Designing a minibinder against a bacterial ABM domain-containing protein

The target is a bacterial ABM domain-containing protein, possibly a single domain of it, with this sequence: MKYGQIFTYKLELDSKEEYIKQFVDPFAETISKAKGLISKVWMADFDNQFSSFYLWETKEDMNAFMATPEIDVVAHLPFLKDLKIVAIPVVDEASKITRGI

The starting design is a 93-residue minibinder: NEEEEEELEERVEEIFERAEERLRAKAEENGVSEERFEQVFAKIKRIGREFVKLFKKAGFSVETILKLLRAFLRRIMRSYVENGFSLNFDFND

Folding the sequences together gives this model.
């Protein structure tokens, strides 16, 4: 069963350039190699709304990702606050209609 | 270069030594056994080394890595103190 996972957080970073350099660059390659990751969308208004959506092949693959040391690092980044994570099963039939899967 | 990597490694170890002294004082204040303290701090060092690897790979300067590492360690140690030095706290949220 596919899972959708949403990270919501605040980043105390001064610009889009700092977001790319301090948040994207250290983690993107590792995330791109995660087993069972179908896609990730990085979302930011560069003010007070930052979020990431992950689409996973299975709950097990998502849970294995959450157990990696890189997530421990992310959770304690000094410029990251108010981290909230929600994980919900994908509704496959509906999502295929809109090319979400 | 090799000189920058050696400097980084030495300064990272100095930061860990100072962090260990600070956290040990907190552990003693809270009645935490030496065995539990050693387990917690070993985990903190493992995570801190992963932080350094990730940011070094991303091309950050030595000074920036060390500045961020100090802040990172202060935050993770506070979490452990607030959670009673539990090896099993959940910070995924």
């Amino acid at each position: 069963m596919k899972y959708g996972q949403i990270f919501t957080y605040k980043l105390e970073l001064d610009s889009k350039e700092e977001y790319i350099k301090q948040f994207v660059d250290p983690f993107a390659e590792t995330i791109s190699k995660a087993k069972g990751l179908i896609s990730k969308v990085w979302m930011a208004d560069f003010d007070n709304q930052f979020s990431s959506f992950y689409l996973w092949e299975t709950k097990e693959d998502m849970n294995a990702f959450m157990a990696t040391p890189e997530i421990d690092v992310v959770a304690h980044l000094p410029f990251l606050k108010d981290l909230k994570i929600v994980a919900i099963p994908v509704v496959d039939e509906a999502s295929k209609i809109t090319r979400g899967i | 270069n090799e000189e920058e990597e050696e400097e980084l490694e030495e300064r990272v170890e100095e930061i860990f030594e100072r962090a260990e002294e600070r956290l040990r004082a907190k552990a003693e204040e809270n009645g935490v056994s030496e065995e539990r303290f050693e387990q917690v701090f070993a985990k903190i060092k493992r995570i801190g080394r992963e932080f350094v690897k990730l940011f070094k790979k991303a091309g950050f300067s030595v000074e920036t890595i060390l500045k961020l590492l100090r802040a990172f360690l202060r935050r993770i140690m506070r979490s452990y103190v607030e959670n009673g030095f539990s090896l099993n706290f959940d910070f995924n949220d």

The site joins two parts of the target: a stretch from K21 to T30, and a segment that runs from helical residues around P69, V73 and H76 through the loop at L77 and P78 to a strand at I85. All structures and binding effects described here are computed, and none has been measured.

The binder's second helix lays I47, F51, L54 and F55 over a largely nonpolar surface that includes target P26, F27, V73 and L77. Its third helix gathers F72, R75 and I76 around target H76, and its tail rests F91 on target I71 and A75. Each mutant is made from the best design so far, called the parent.

1. I47Q+F51V+N92V weakens predicted binding. In the parent, binder I47 and F51 both cover target V73, while N92 in the tail only grazes target I85. The mutant cannot be placed reliably, so its contacts are unknown. A polar glutamine and a smaller valine plausibly cover the nonpolar patch less well, but the three effects cannot be separated.

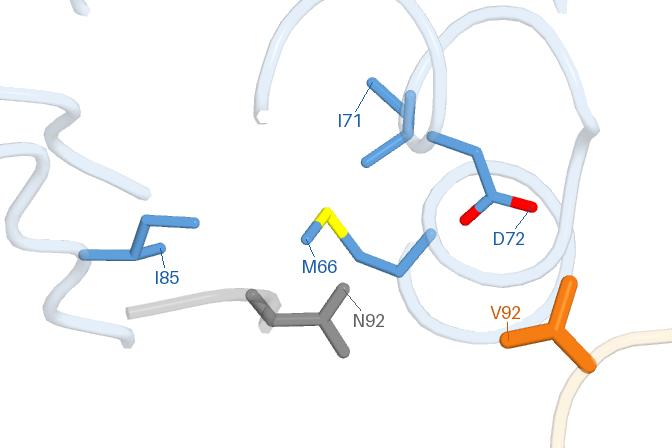
N92V laid onto the parent's pose, with the old side chain gray, the new one orange, and target M66, I71, D72 and I85 blue. Here and below, any dashes link polar atoms that lie close in one sampled model; the description keeps to bonds found in a majority of the models.

2. L68E leaves predicted binding about the same, and the parent stays. Binder L68, on the third helix, lightly brushes target Q22 and P78, and the glutamate brushes only Q22. The position seems peripheral enough to accept a charge.

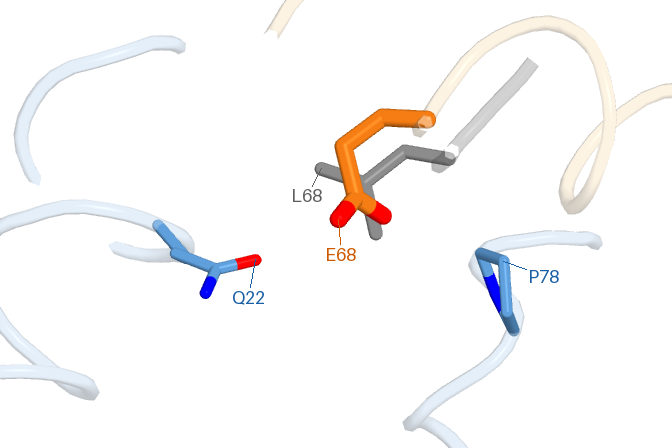
L68E beside target Q22 and P78.

3. L68Y+F91L is predicted to be harmless, but brings no gain and is not kept. The tyrosine lies against target Q22 and hydrogen bonds to it, and binder L54 picks up target P26. In the tail, the smaller leucine holds target A75 but loses I71. These changes may cancel, or each may matter little.

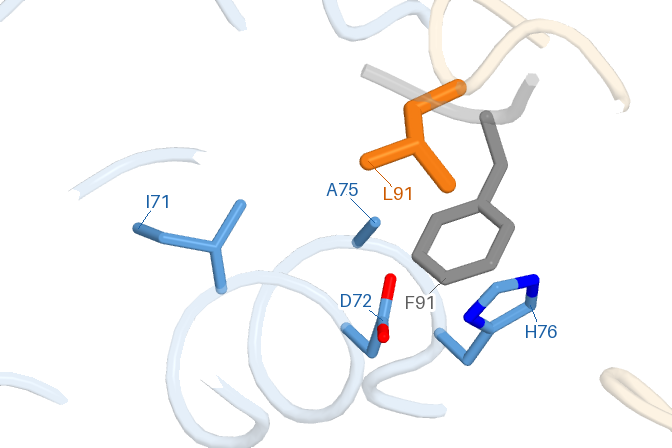
F91L with target I71, D72, A75 and H76.

4. With F72V+D93N, predicted binding is much weaker. Binder F72 sits on target V73 and H76 in the parent, whereas the terminal D93 hardly reaches target I85. The mutant has no dependable pose. Losing the ring may leave a gap in this parent, although neither mutation is tested alone.

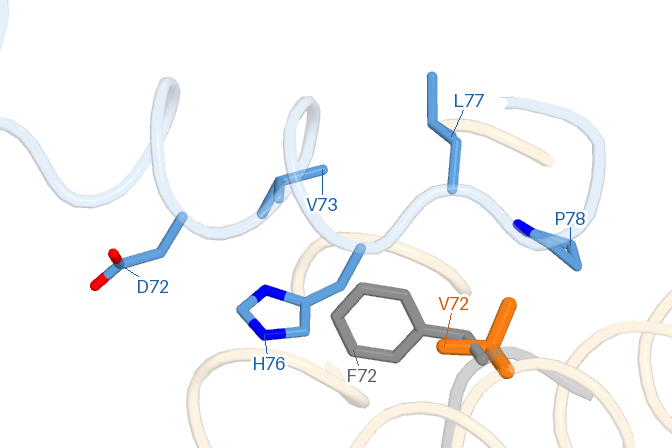
F72V with target D72, V73, H76, L77 and P78.

5. F60G is predicted to be helpful and becomes the parent. The phenylalanine, in the loop after the second helix, leans on target K21 and Q22. Glycine makes no lasting contact, but binder F55 now reaches target Q22. Perhaps removing the ring, or freeing the backbone, lets the neighboring helix settle better.

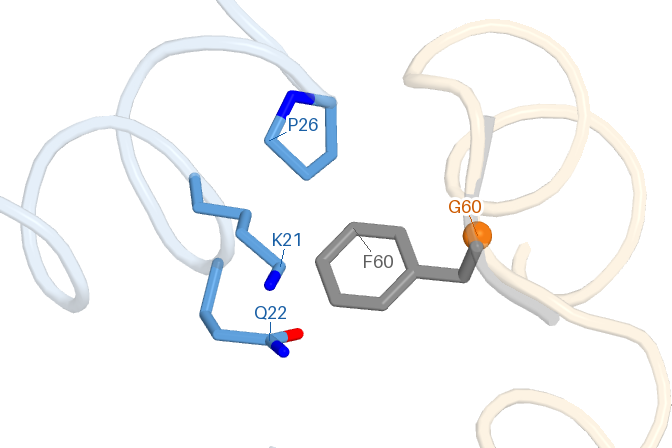
F60G near target K21, Q22 and P26.

6. E20R+F51M strengthens predicted binding, and both mutations are carried forward. Binder position 20, on the first helix, has no steady contact before or after. At 51, methionine keeps the ring's contact with target V73 and gives up L77, while binder L68 gains target F79. A flexible nonpolar chain may fit better here, though the charge reversal at 20 could contribute indirectly.

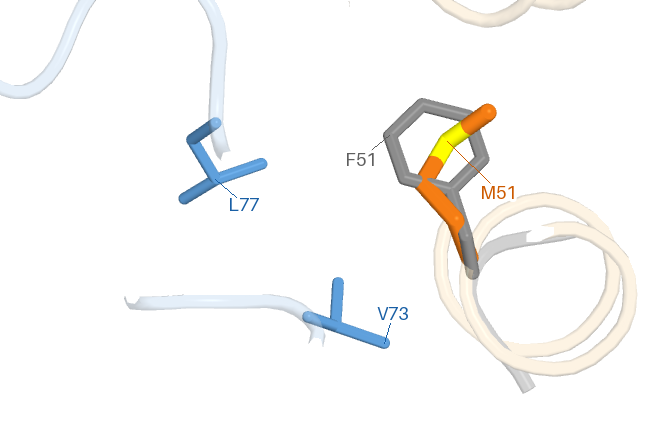
F51M with target V73 and L77.

7. A58Y is predicted to be very harmful. The alanine, at the end of the second helix, rests on target D25 and P26. Tyrosine keeps both and adds a hydrogen bond to target E29, yet binder F55 loses target F27 and binder F91 loses target I71. The likely reading is that a bulky ring at this close approach shifts the binder, costing more than the new bond returns.

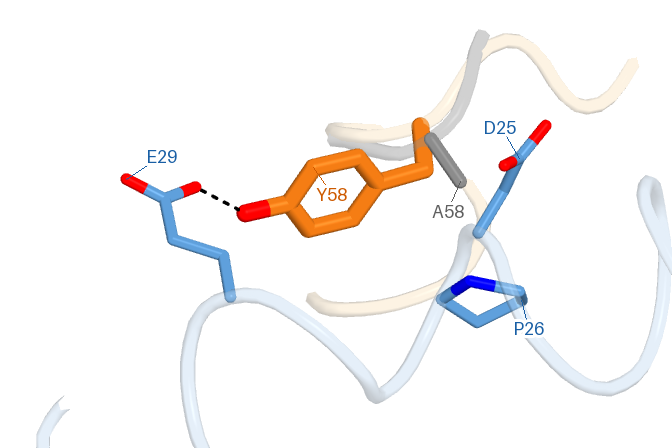
A58Y with target D25, P26 and E29.

8. For K43R+G60H+S79T, predicted binding is stronger, making it the new parent. Binder H60 restores contact with target K21 and Q22 and hydrogen bonds to the K21 backbone, which a phenylalanine ring cannot do. Binder position 43 still has no stable contact, position 79 still just skims target H76, and F91 gains target D72. The histidine is the most visible explanation, but it is not isolated.

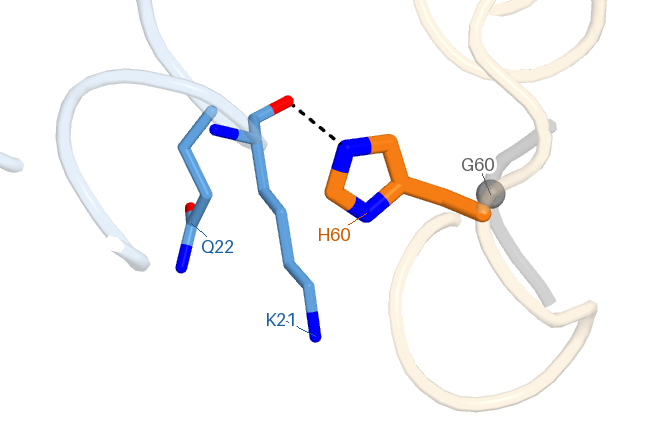
G60H beside target K21 and Q22.

9. F55I+I76L+F91Y makes predicted binding far weaker. In the parent, binder F55 spans target Q22, P26, F27 and L77, binder I76 touches target H76, and binder F91 nestles among target M66, I71, D72 and A75. No trustworthy pose emerges for the mutant. Each change looks modest, but together they alter three parts of the interface, and any could be responsible.

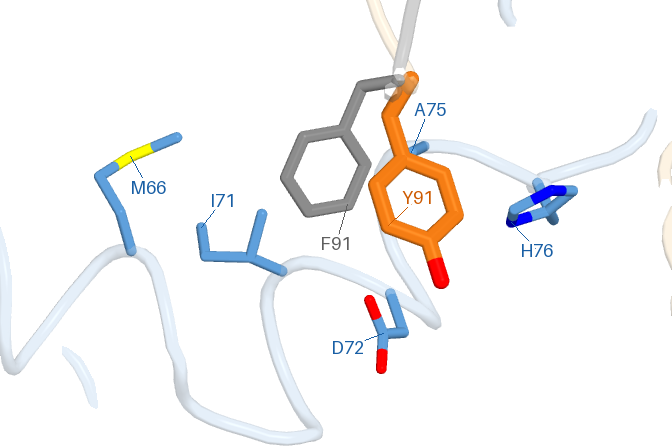
F91Y with target M66, I71, D72, A75 and H76.

10. F72V+R75N is predicted to be strongly harmful. Binder R75 hydrogen bonds to the target backbone at A75, L77 and L80, a job suited to its long reach and multiple donors. Asparagine bonds only to the backbone of target H76. Meanwhile, binder V72 trades the ring's packing for glancing contact with target H76 and P78, and binder L68 loses target F79. The lost hydrogen bonds probably matter, but F72V also figures in mutant 4, so the blame remains open.

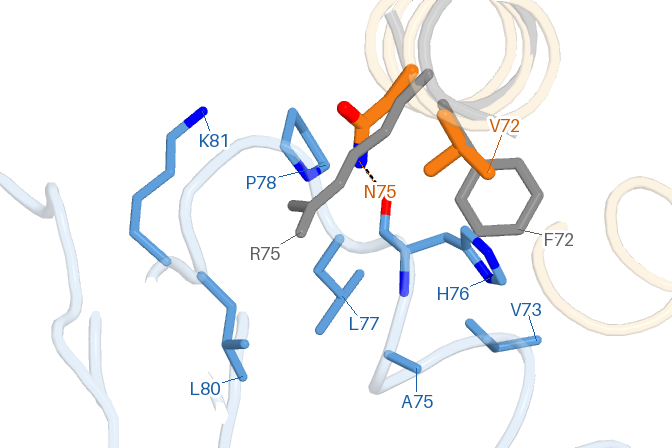
F72V+R75N with target V73, A75, H76, L77, P78, L80 and K81.

11. F55Y+F72Y gives stronger predicted binding and is kept. Binder Y55 preserves the phenylalanine's contacts and adds a hydrogen bond to the backbone of target Q22, while binder Y72 keeps target H76 but leaves V73. Nearby contacts shuffle: binder I47 moves from target V73 to H76, M51 regains target L77, L54 loses target P26, and R75 meets target K81 but drops its bond to A75. Adding a hydrogen bond at 55 without sacrificing packing is the likeliest benefit, though the pair is only tested together.

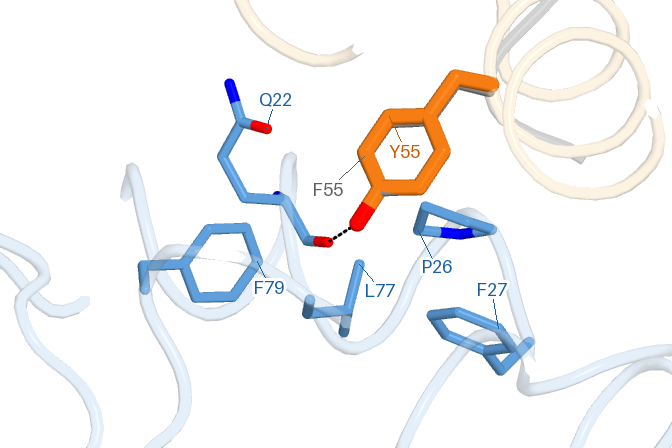
F55Y with target Q22, P26, F27, L77 and F79.

12. I47T+Y72V is predicted to be helpful, and the mutant takes over as parent. Binder T47 hydrogen bonds to target D72 and shifts from H76 back to V73, a mixed surface that suits a hydroxyl paired with a methyl. Binder V72 touches target L77 as well as the H76 that tyrosine contacted, and binder L54 exchanges target V73 for P26. Valine at 72 appears in mutants 4 and 10 too, so either its companions do the damage there or the remodeled surroundings now accommodate it.

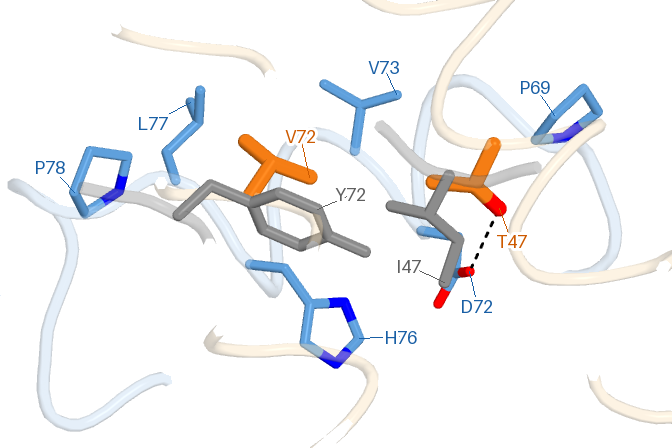
I47T+Y72V with target P69, D72, V73, H76, L77 and P78.

13. E5R makes no appreciable difference to predicted binding and is not adopted. Neither side chain at this first-helix position holds a contact with the target, which fits the result.

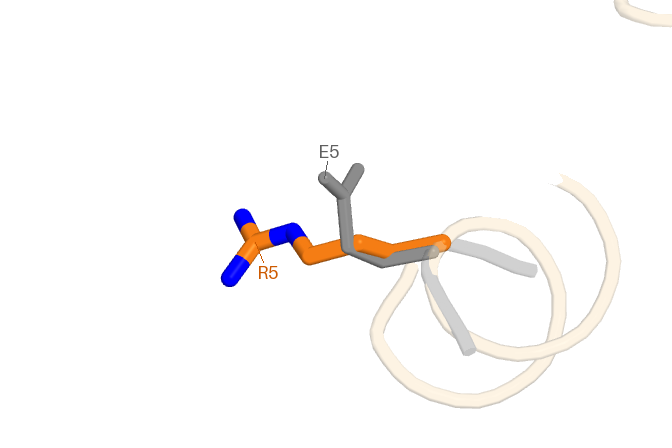
E5R, with no target residue close enough to draw.

14. Predicted binding is stronger with E50M+I76M, and both mutations are retained. Binder E50 lies on target P69, E70 and V73, putting its negative charge near that of E70. Methionine covers the same residues without the charge. At binder position 76, methionine touches target H76 just as isoleucine does. Relief of repulsion is the natural inference, although M76 may contribute.

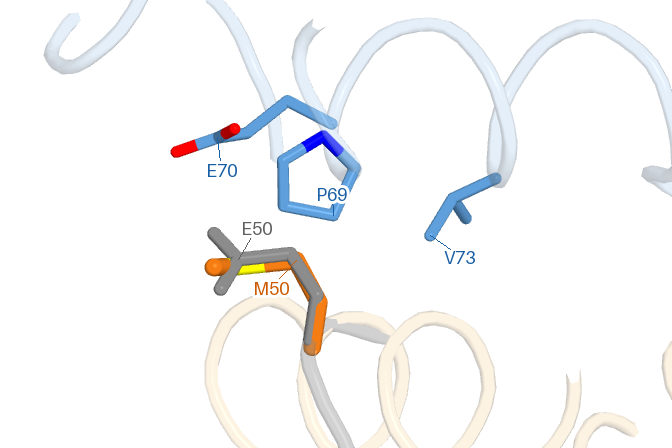
E50M with target P69, E70 and V73.

15. Y55K+T79E weakens predicted binding greatly. Binder K55 hydrogen bonds to both the backbone and side chain of target Q22 and still touches P26, but loses the ring's contacts with F27 and L77. Binder E79 turns a faint contact with target H76 into a hydrogen bond. Elsewhere, binder V72 loses target L77, and binder N92 loses its bond to the target I85 backbone. The new polar contacts apparently cannot replace the aromatic packing.

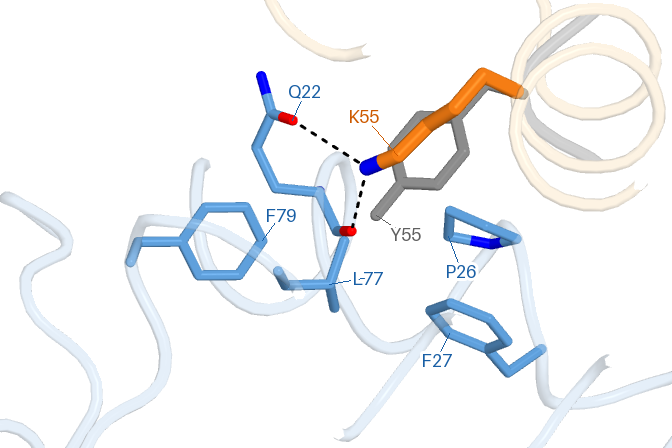
Y55K with target Q22, P26, F27, L77 and F79.

16. K57L is predicted to be neutral, so the parent stands. Binder K57, on the second helix, forms a salt bridge with target E29, while leucine makes no persistent contact. The bridge seems to add little, as is common when water competes for charged groups.

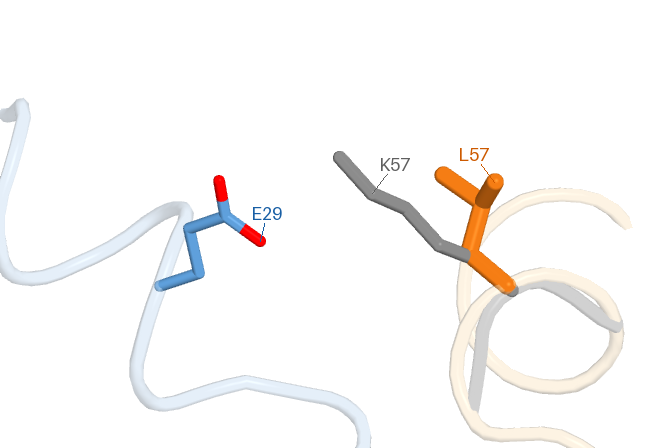
K57L near target E29.

The best design is mutant 14, with a confidently modeled interface and much stronger predicted binding than the start. It carries E20R+K43R+I47T+E50M+F51M+F55Y+F60H+F72V+I76M+S79T, and its sequence is: NEEEEEELEERVEEIFERARERLRAKAEENGVSEERFEQVFARIKRTGRMMVKLYKKAGHSVETILKLLRAVLRRMMRTYVENGFSLNFDFND

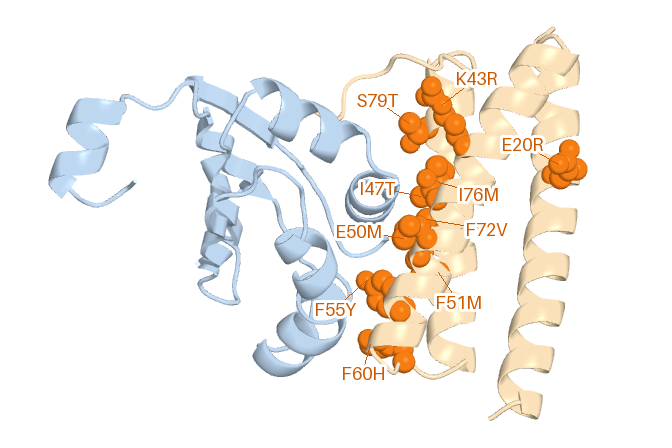
The final complex, with the target pale blue, the binder pale orange and the side chains that differ from the start as orange spheres.

The predictions favor a mostly nonpolar second helix with a few well-placed hydrogen bonds, though most preferences come from combined mutations. Binder position 55 wants an aromatic ring across target P26, F27 and L77, preferably a tyrosine that also bonds to the Q22 backbone. Methionines at 50 and 51 cover target V73, L54 lies on target F27 and E70, and threonine at 47 pairs with target D72. Position 58 is best left small, and histidine at 60 can engage the target K21 backbone.

On the third helix, the favored arrangement is arginine at 75 reaching the backbone of the target loop, with nonpolar side chains at 72 and 76 against target H76; the best size at 72 may depend on its neighbors. In the tail, F91 covers target M66, I71 and A75. The predictions argue against bulk at 58, negative charge at 50, and giving up the ring at 55 or the arginine at 75. An added hydrogen bond seems worthwhile only when the surrounding packing survives.